Client: The target is a YbaK/aminoacyl-tRNA synthetase-associated domain-containing protein from Chloroflexota: MQAYSIPGEILHLSTPTPTVETAAQAVGTSVDQIIKSILFMVDQQPVLAIACGLSSINSRAIANLYGVGRKRVKLASPATVLEISGYEVGAMPPFGHRQPLATLIDRRVLDFTDAYAGGGAENAILHLNPQDILRVTGAKVLDLLD

The starting design is an 88-residue minibinder: STLERMEDAFDDFEDLAEFFGADTEGFDEIKEEYRERLEKNGEDDREALEELYEELEKKKKGFEGRDSSFPERNELESALERMKRLFQ

Here is the predicted structure of the unmutated complex.
């Protein structure tokens, strides 16, 4: 995880938290404040999409943003996620990757001042202010849901 | 339209099935079958939409025991929920 002047902190848990519900329970927060980072490929371009953990990202929104047909937007494979980001699927943080990633954030994530994201390992959670994602990554804000 | 929403949810489900290592051969034929039923019978054909949902839910159970990542599993469940909302 790259260190910037941000308020985020890594919380180390004794056990993995495999669901949004178990993650929320482990940190004592609402499920709405658990956020996910999912890597897509728009053709050959990696694009990170960030949304609340129980939300439903609609890949059509990504296709529309890039002006491409729906079939040109695909989830990055687990191998591609590791290669491009430096993190395993399921542990993906919103920043701090092996390389900068074009980043999209669903507008509803910004309704919170505290959020909890993947921390780079199964037993690590990043506690942060979602506004810092914008500051660090220059993420584009849009409606990523249906 | 309901047809567009069905196809978007189906496509997202298919991508997620591939992500989890499922064989998605035959998925295009399933999508085409139900697209044709909705075009022929009307986009309010709740029986067709419910049948499609149940078929996808059965497929999901076939790969639920595989290694999975936390956020993509929720996306898979959410894609099915989007399909379910079409006929609630």
């Amino acid at each position: 995880m790259q260190a910037y002047s941000i308020p985020g902190e890594i919380l180390h848990l004794s056990t993995p938290t495999p669901t949004v519900e178990t993650a929320a329970q482990a940190v004592g927060t609402s499920v709405d404040q658990i956020i996910k980072s999912i890597l897509f490929m728009v053709d050959q371009q990696p694009v990170l999409a960030i949304a609340c953990g129980l939300s439903s990202i609609n890949s059509r929104a990504i296709a529309n943003l890039y002006g491409v047909g729906r079939k040109r937007v695909k989830l990055a494979s687990p191998a591609t996620v590791l290669e491009i980001s430096g993190y395993e699927v399921g542990a993906m943080p919103p920043f701090g990757h092996r390389q900068p990633l074009a980043t999209l954030i669903d507008r509803r994530v910004l309704d919170f001042t505290d959020a909890y994201a993947g921390g780079g390992a199964e037993n690590a959670i990043l506690h942060l202010n979602p506004q810092d994602i914008l500051r660090v990554t220059g993420a584009k804000v849009l409606d990523l849901l249906d | 339209s309901t047809l567009e929403r069905m196809e978007d949810a189906f496509d997202d489900f298919e991508d997620l099935a591939e992500f989890f290592g499922a064989d998605t051969e035959g998925f295009d034929e399933i999508k085409e079958e139900y697209r044709e039923r909705l075009e022929k019978n009307g986009e309010d054909d709740r029986e067709a939409l419910e049948e499609l949902y149940e078929e996808l839910e059965k497929k999901k159970k076939g790969f639920e025991g595989r290694d999975s990542s936390f956020p993509e599993r929720n996306e898979l469940e959410s894609a099915l929920e989007r399909m379910k909302r079409l006929f609630q």

What does the site look like?

Consultant: Binder helix 1 lays acidic side chains against the target's basic R60, R70 and K74, and reaches a hydrophobic patch at L75, P78 and V89. Binder helix 4 meets target K36, I38 and S56 through N58. All structures and binding outcomes here are computed, not measured.

Client: Take the start as the template, our running best. What about D15N+S78L? Binder D15 forms salt bridges with target R70 and K74, and S78 rests against target S56.

Consultant: This mutant is predicted to improve binding and becomes the template. N15 hydrogen-bonds to target K74 and the V73 backbone, while L78 extends to target L54. Binder D8 also picks up target N58 and R70. An amide may suit the exposed strand backbone, and leucine adds nonpolar contact, but their contributions cannot be separated.

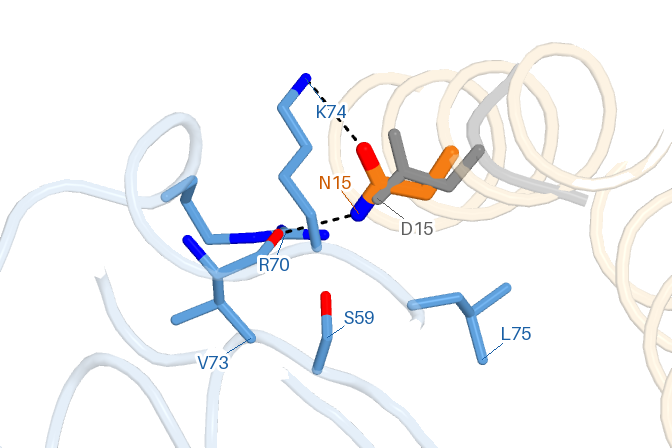
D15N near target R70, V73 and K74, with the old side chain gray, the new one orange and target residues blue. In every panel, a dashed line is a polar contact in that particular model; only those that persist from model to model count as bonds in the text.

Client: And D11F+L16T+L49F? D11 pairs with target R70, L16 touches target L75, and L49 in helix 3 has no lasting target contact.

Consultant: Computed binding goes down sharply. F11 lies against target R70 and K71, T16 still meets target L75, and F49 stays off the interface. Threonine may cover that leucine poorly, or F49 may disturb the binder's fold; the contacts don't settle it.

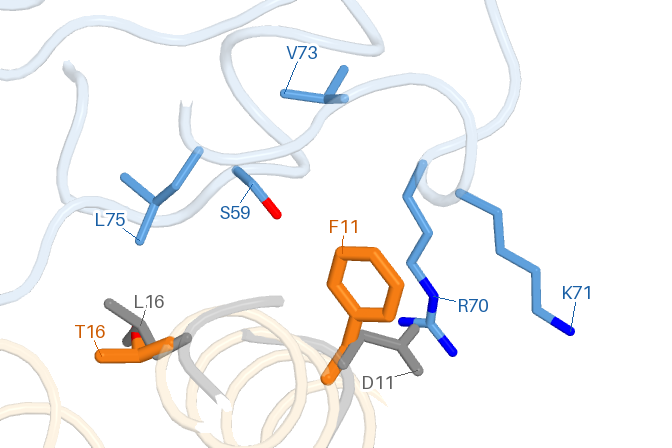
D11F and L16T beside target R70, K71 and L75.

Client: How does S69Y+P71E fare? Loop residue S69 grazes target P18 and G90, while P71 sits against target K36, I38 and G90.

Consultant: It ranks lower than the template. Y69 reaches target P78 and V89, but E71 keeps only target G90, and binder E75 loses its hold on target I57. Removing proline may unsettle the start of helix 4.

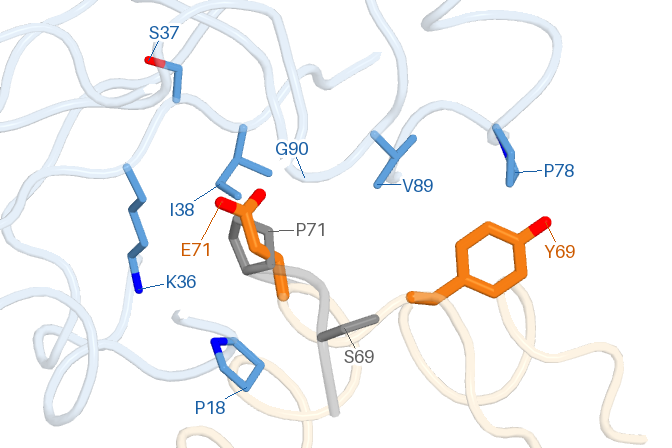
S69Y and P71E with target K36, I38, P78, V89 and G90.

Client: What about D11F+S69Y+E72Q? D11 pairs with target R70, S69 skims target P18 and G90, and E72 brushes target I38, L75 and V89.

Consultant: That scores above the template, so all three mutations carry forward. F11 lies along target R70 and K71, Y69 covers target P78 and V89, and Q72 remains peripheral. The rings plausibly bury more nonpolar surface. Yet each also appears in a lower-ranking mutant, so the accompanying mutations seem to matter.

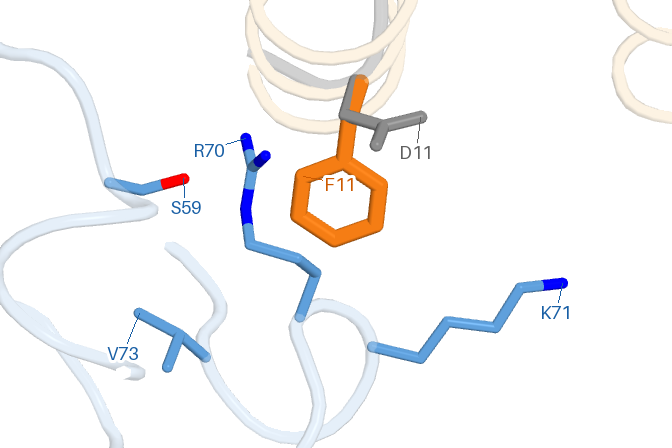
D11F beside target R70 and K71.

Client: On that template, what does N15Y+E18Q+F19I do? N15 bonds to the target's V73 backbone, E18 pairs with target K74, and F19 spans target L75 through P78, plus V89.

Consultant: It ranks far lower, and the binder shifts. Y15 meets target L75 in place of the backbone bond, Q18 has no stable partner, and I19 only grazes target P78. Helix 1 probably loses both polar anchoring and hydrophobic coverage.

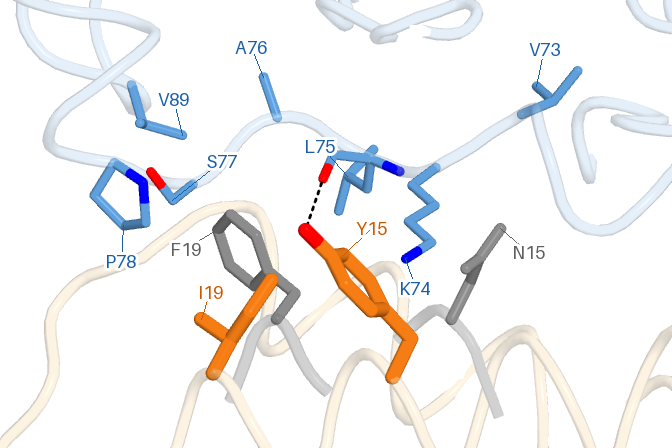
N15Y and F19I with target V73 through P78 and V89.

Client: And D28Y+A79Y+R82E? D28 in helix 2 pairs with target K71, and A79 brushes target S56. R82 contacts target S56, the I57 backbone and D146.

Consultant: This is predicted to impair binding severely. The binder has no reliable placement, so new contacts are unknown. Two salt bridges lose their charge pairing, and E82 may repel target D146.

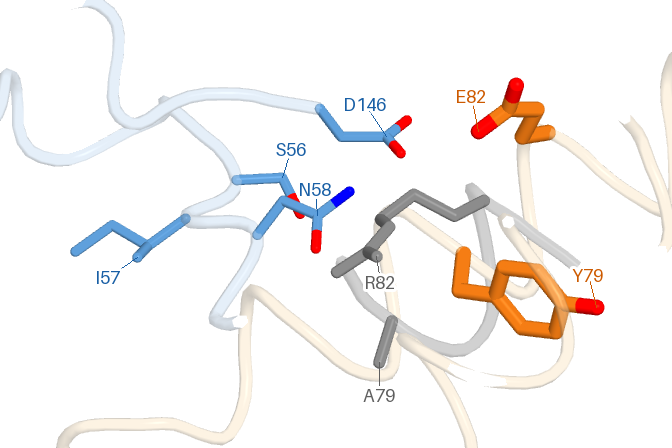
A79Y and R82E, overlaid on the template's pose, near target S56, I57 and D146.

Client: What happens with N15H+R82K? N15 holds the target's V73 backbone, and R82 holds its I57 backbone while pairing with its D146.

Consultant: The mutant scores far below the template. H15 still touches target K74, and K82 keeps the salt bridge and bonds to target S56, but both backbone hydrogen bonds disappear. That suggests preserving charge is not enough when those bonds go.

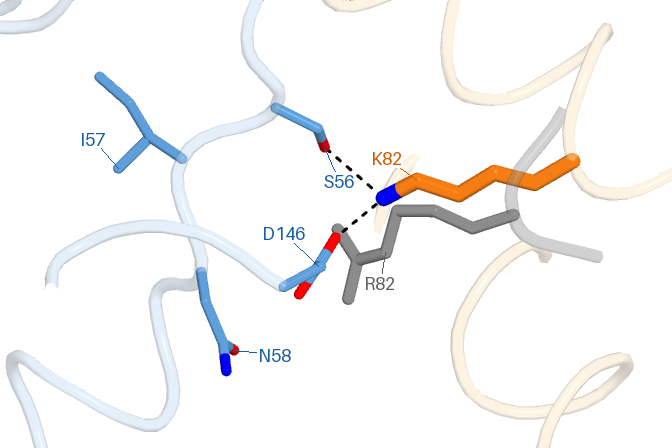
R82K beside target S56, I57 and D146.

Client: How about F19A+E75L+A79T? F19 covers the hydrophobic patch, and A79 lies near target S56. E75 pairs with target K36, touches its I38 and bonds to its I57 backbone.

Consultant: Computed binding goes down steeply, leaving no dependable arrangement. Alanine probably leaves the patch uncovered, and a leucine side chain cannot supply glutamate's polar bonds.

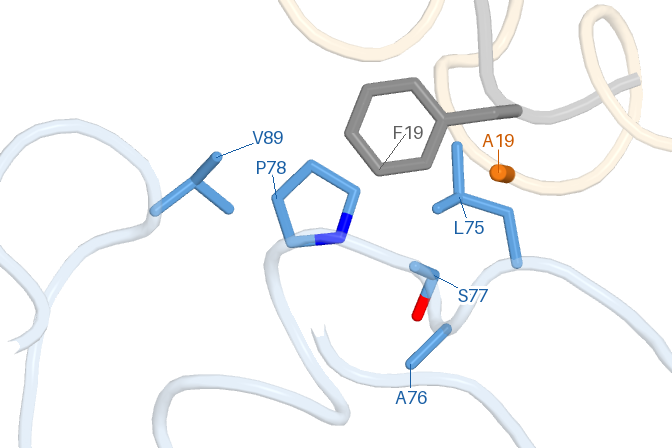
F19A facing target L75, P78 and V89.

Client: And D8L+E75H+L78R? D8 links target N58, R60 and R70, E75 engages target K36 and I57, and L78 leans on target L54 and S56.

Consultant: It ranks much lower, and where it docks is uncertain. Removing two acids and adding arginine likely suits this largely basic site poorly.

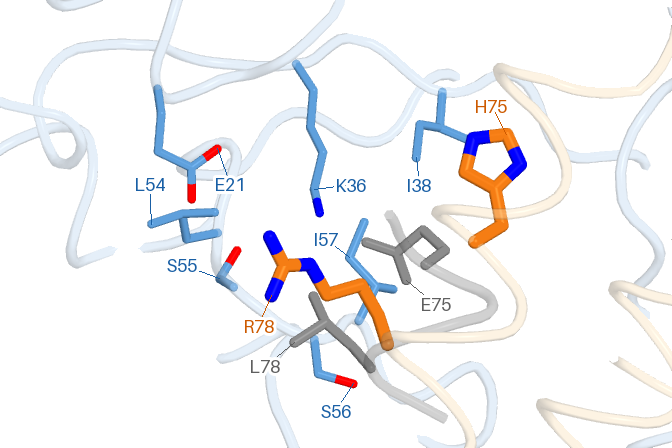
E75H and L78R, overlaid on the template's pose, near target K36, L54 and I57.

Client: What of D8Y+D12S+E75D? D8 and D12 both pair with target R70, D12 also bonds to target S59, and E75 spans target K36 and I57.

Consultant: The combination is predicted to impair binding greatly, and the binder moves. Y8 meets target S59 and R70, S12 loses steady contact, and D75 bonds to target S56 instead. Aspartate may be too short for the original partners, while target R70 also loses two acids.

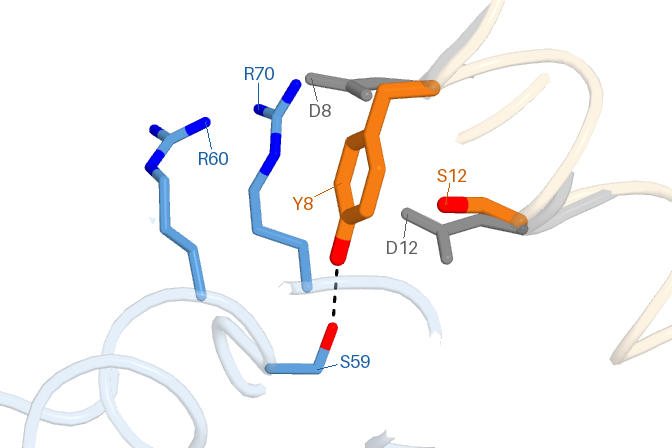
D8Y and D12S near target S59, R60 and R70, with the template overlaid on the new pose.

Client: How does N15S+P71L+E75M compare? N15 bonds to target V73, P71 touches target I38, and E75 holds target K36 and I57.

Consultant: It scores far below the template, without a trustworthy pose. Serine may fall short of the strand, and methionine has length but no charge. Losing proline could contribute too.

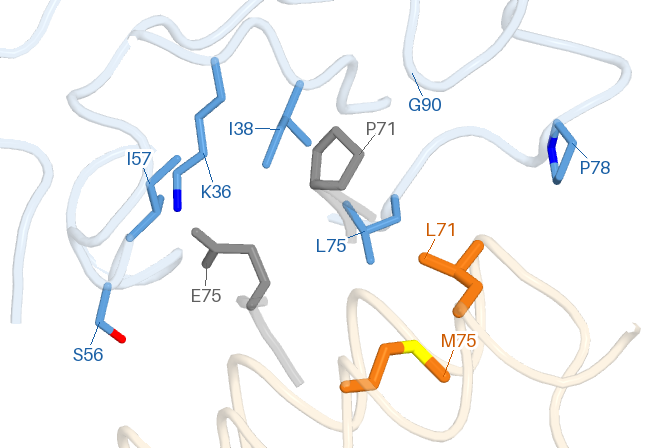
P71L and E75M, overlaid on the template's pose, near target K36, I38 and I57.

Client: And D8P+E18R+F19M? D8 pairs with target R60 and R70, E18 with target K74, and F19 covers the patch around target P78.

Consultant: Computed binding goes down heavily, and no clear docking emerges. Proline may distort helix 1, arginine would face a like charge, and methionine lacks the ring's broad face.

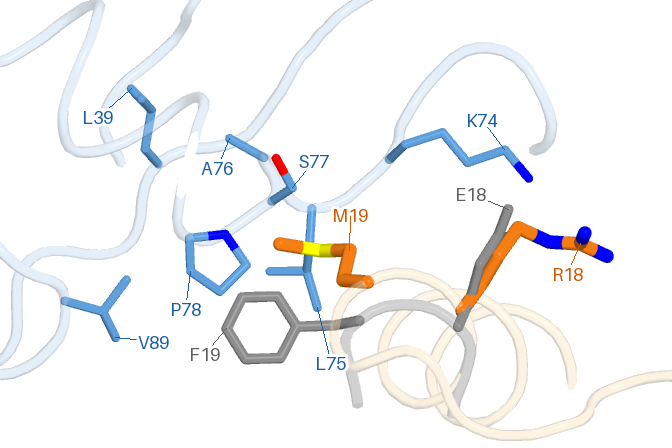
E18R and F19M, overlaid on the template's pose, near target K74, L75 and P78.

Client: What about D8T+F11P+D28A? D8 engages target N58, R60 and R70, F11 lies on target R70 and K71, and D28 pairs with that K71.

Consultant: This one ranks far lower, with its placement unresolved. Plausible causes are fewer acids facing the basic cluster and a proline within helix 1.

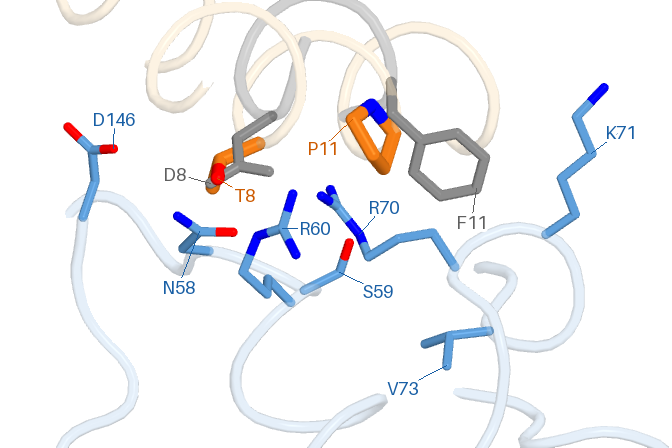
D8T and F11P, overlaid on the template's pose, near target R60, R70 and K71.

Client: And F11D+D28E? F11 rests on target R70 and K71, and D28 forms a salt bridge to the latter.

Consultant: Computed binding is about unchanged, so the template stays. D11 regains its salt bridge to target R70 and E28 keeps target K71, though binder E4 loses target R60. Position 11 apparently accepts charge pairing or ring packing, which suggests the earlier gain does not depend on F11 alone.

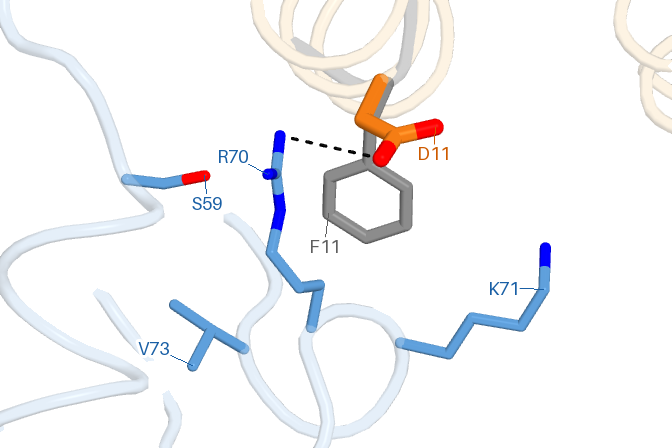
F11D beside target R70 and K71.

Client: What does D8G+N15S+R82E do? D8 holds target R60 and R70, N15 the target's V73 backbone, and R82 target I57 and D146.

Consultant: It is predicted to impair binding badly, with no credible pose to inspect. Glycine removes an acid and may loosen the helix, while E82 would face another acid.

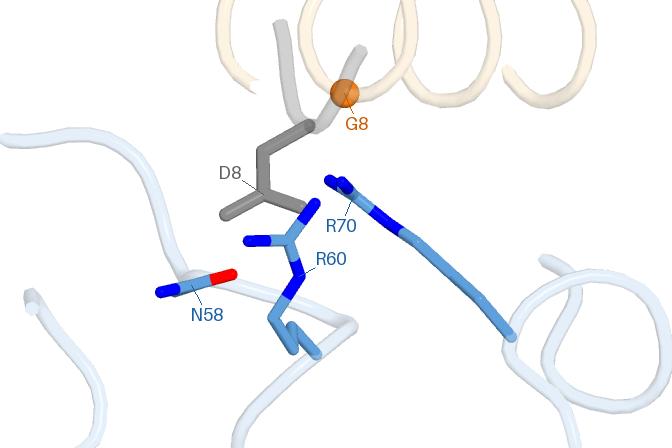
D8G with target N58, R60 and R70.

Client: How about E4P+D12N+L16K? E4 pairs with target R60, D12 engages target S59 and R70, and L16 touches target L75.

Consultant: The mutant scores far below the template and cannot be placed reliably. Two acids vanish, and lysine would bring charge against a hydrophobic residue; either change could explain it.

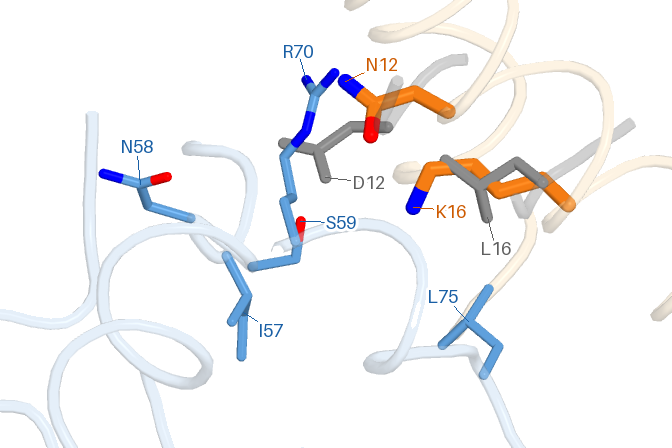
D12N and L16K near target S59, R70 and L75.

Client: And F19Y+E75Q? F19 covers target L75 through P78 and V89, while E75 engages target K36, I38 and I57.

Consultant: Computed binding goes down sharply. Y19 loses target A76 and V89. Q75 keeps its neighbours, but the salt bridge to target K36 becomes a hydrogen bond, and binder R82 loses its bond to the target's I57 backbone. The added hydroxyl may fit the patch poorly, the lost charge may matter, or both.

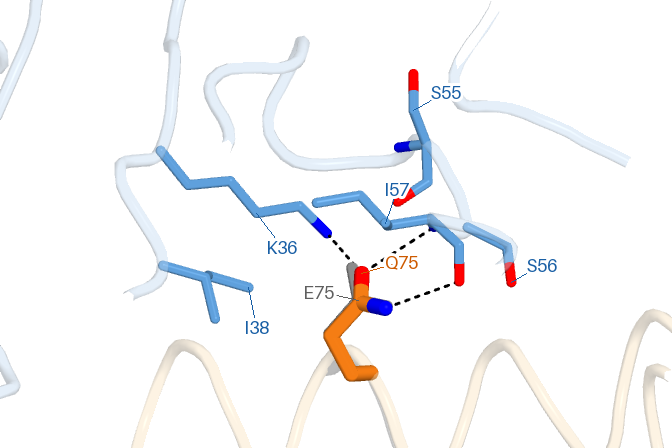
E75Q beside target K36, I38 and I57.

Client: Which design is best overall?

Consultant: The one carrying D11F+D15N+S69Y+E72Q+S78L ranks far higher than the start, with a confidently predicted interface: STLERMEDAFFDFENLAEFFGADTEGFDEIKEEYRERLEKNGEDDREALEELYEELEKKKKGFEGRDSYFPQRNELELALERMKRLFQ

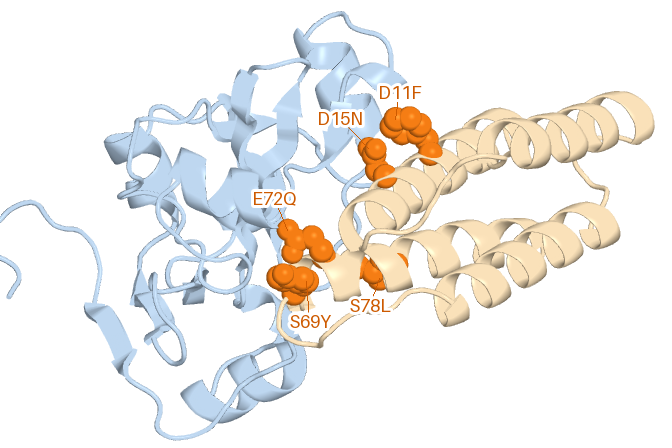
The final complex, with the target pale blue, the binder pale orange and side chains that differ from the start as orange spheres.

Client: So what does this target want from a binder?

Consultant: The predictions favor acids at binder positions 4, 8, 12, 18 and 28, facing target R60, R70, K71 and K74. They also favor side chains that reach the target's backbone: N15 to target V73, and E75 and R82 to target I57, with those two also pairing with target K36 and D146, respectively.

For packing, they favor binder L16, F19 and Y69 over the target's L75, P78 and V89 patch, P71 against target I38, and L78 against target L54. Binder position 11 appears to accept phenylalanine or aspartate, and 28 either acid.

They disfavor stripping or reversing the anchoring charges, prolines in helix 1, and replacing F19 or E75, even conservatively when both change together. Because the mutations come in groups, each single-position preference remains an inference.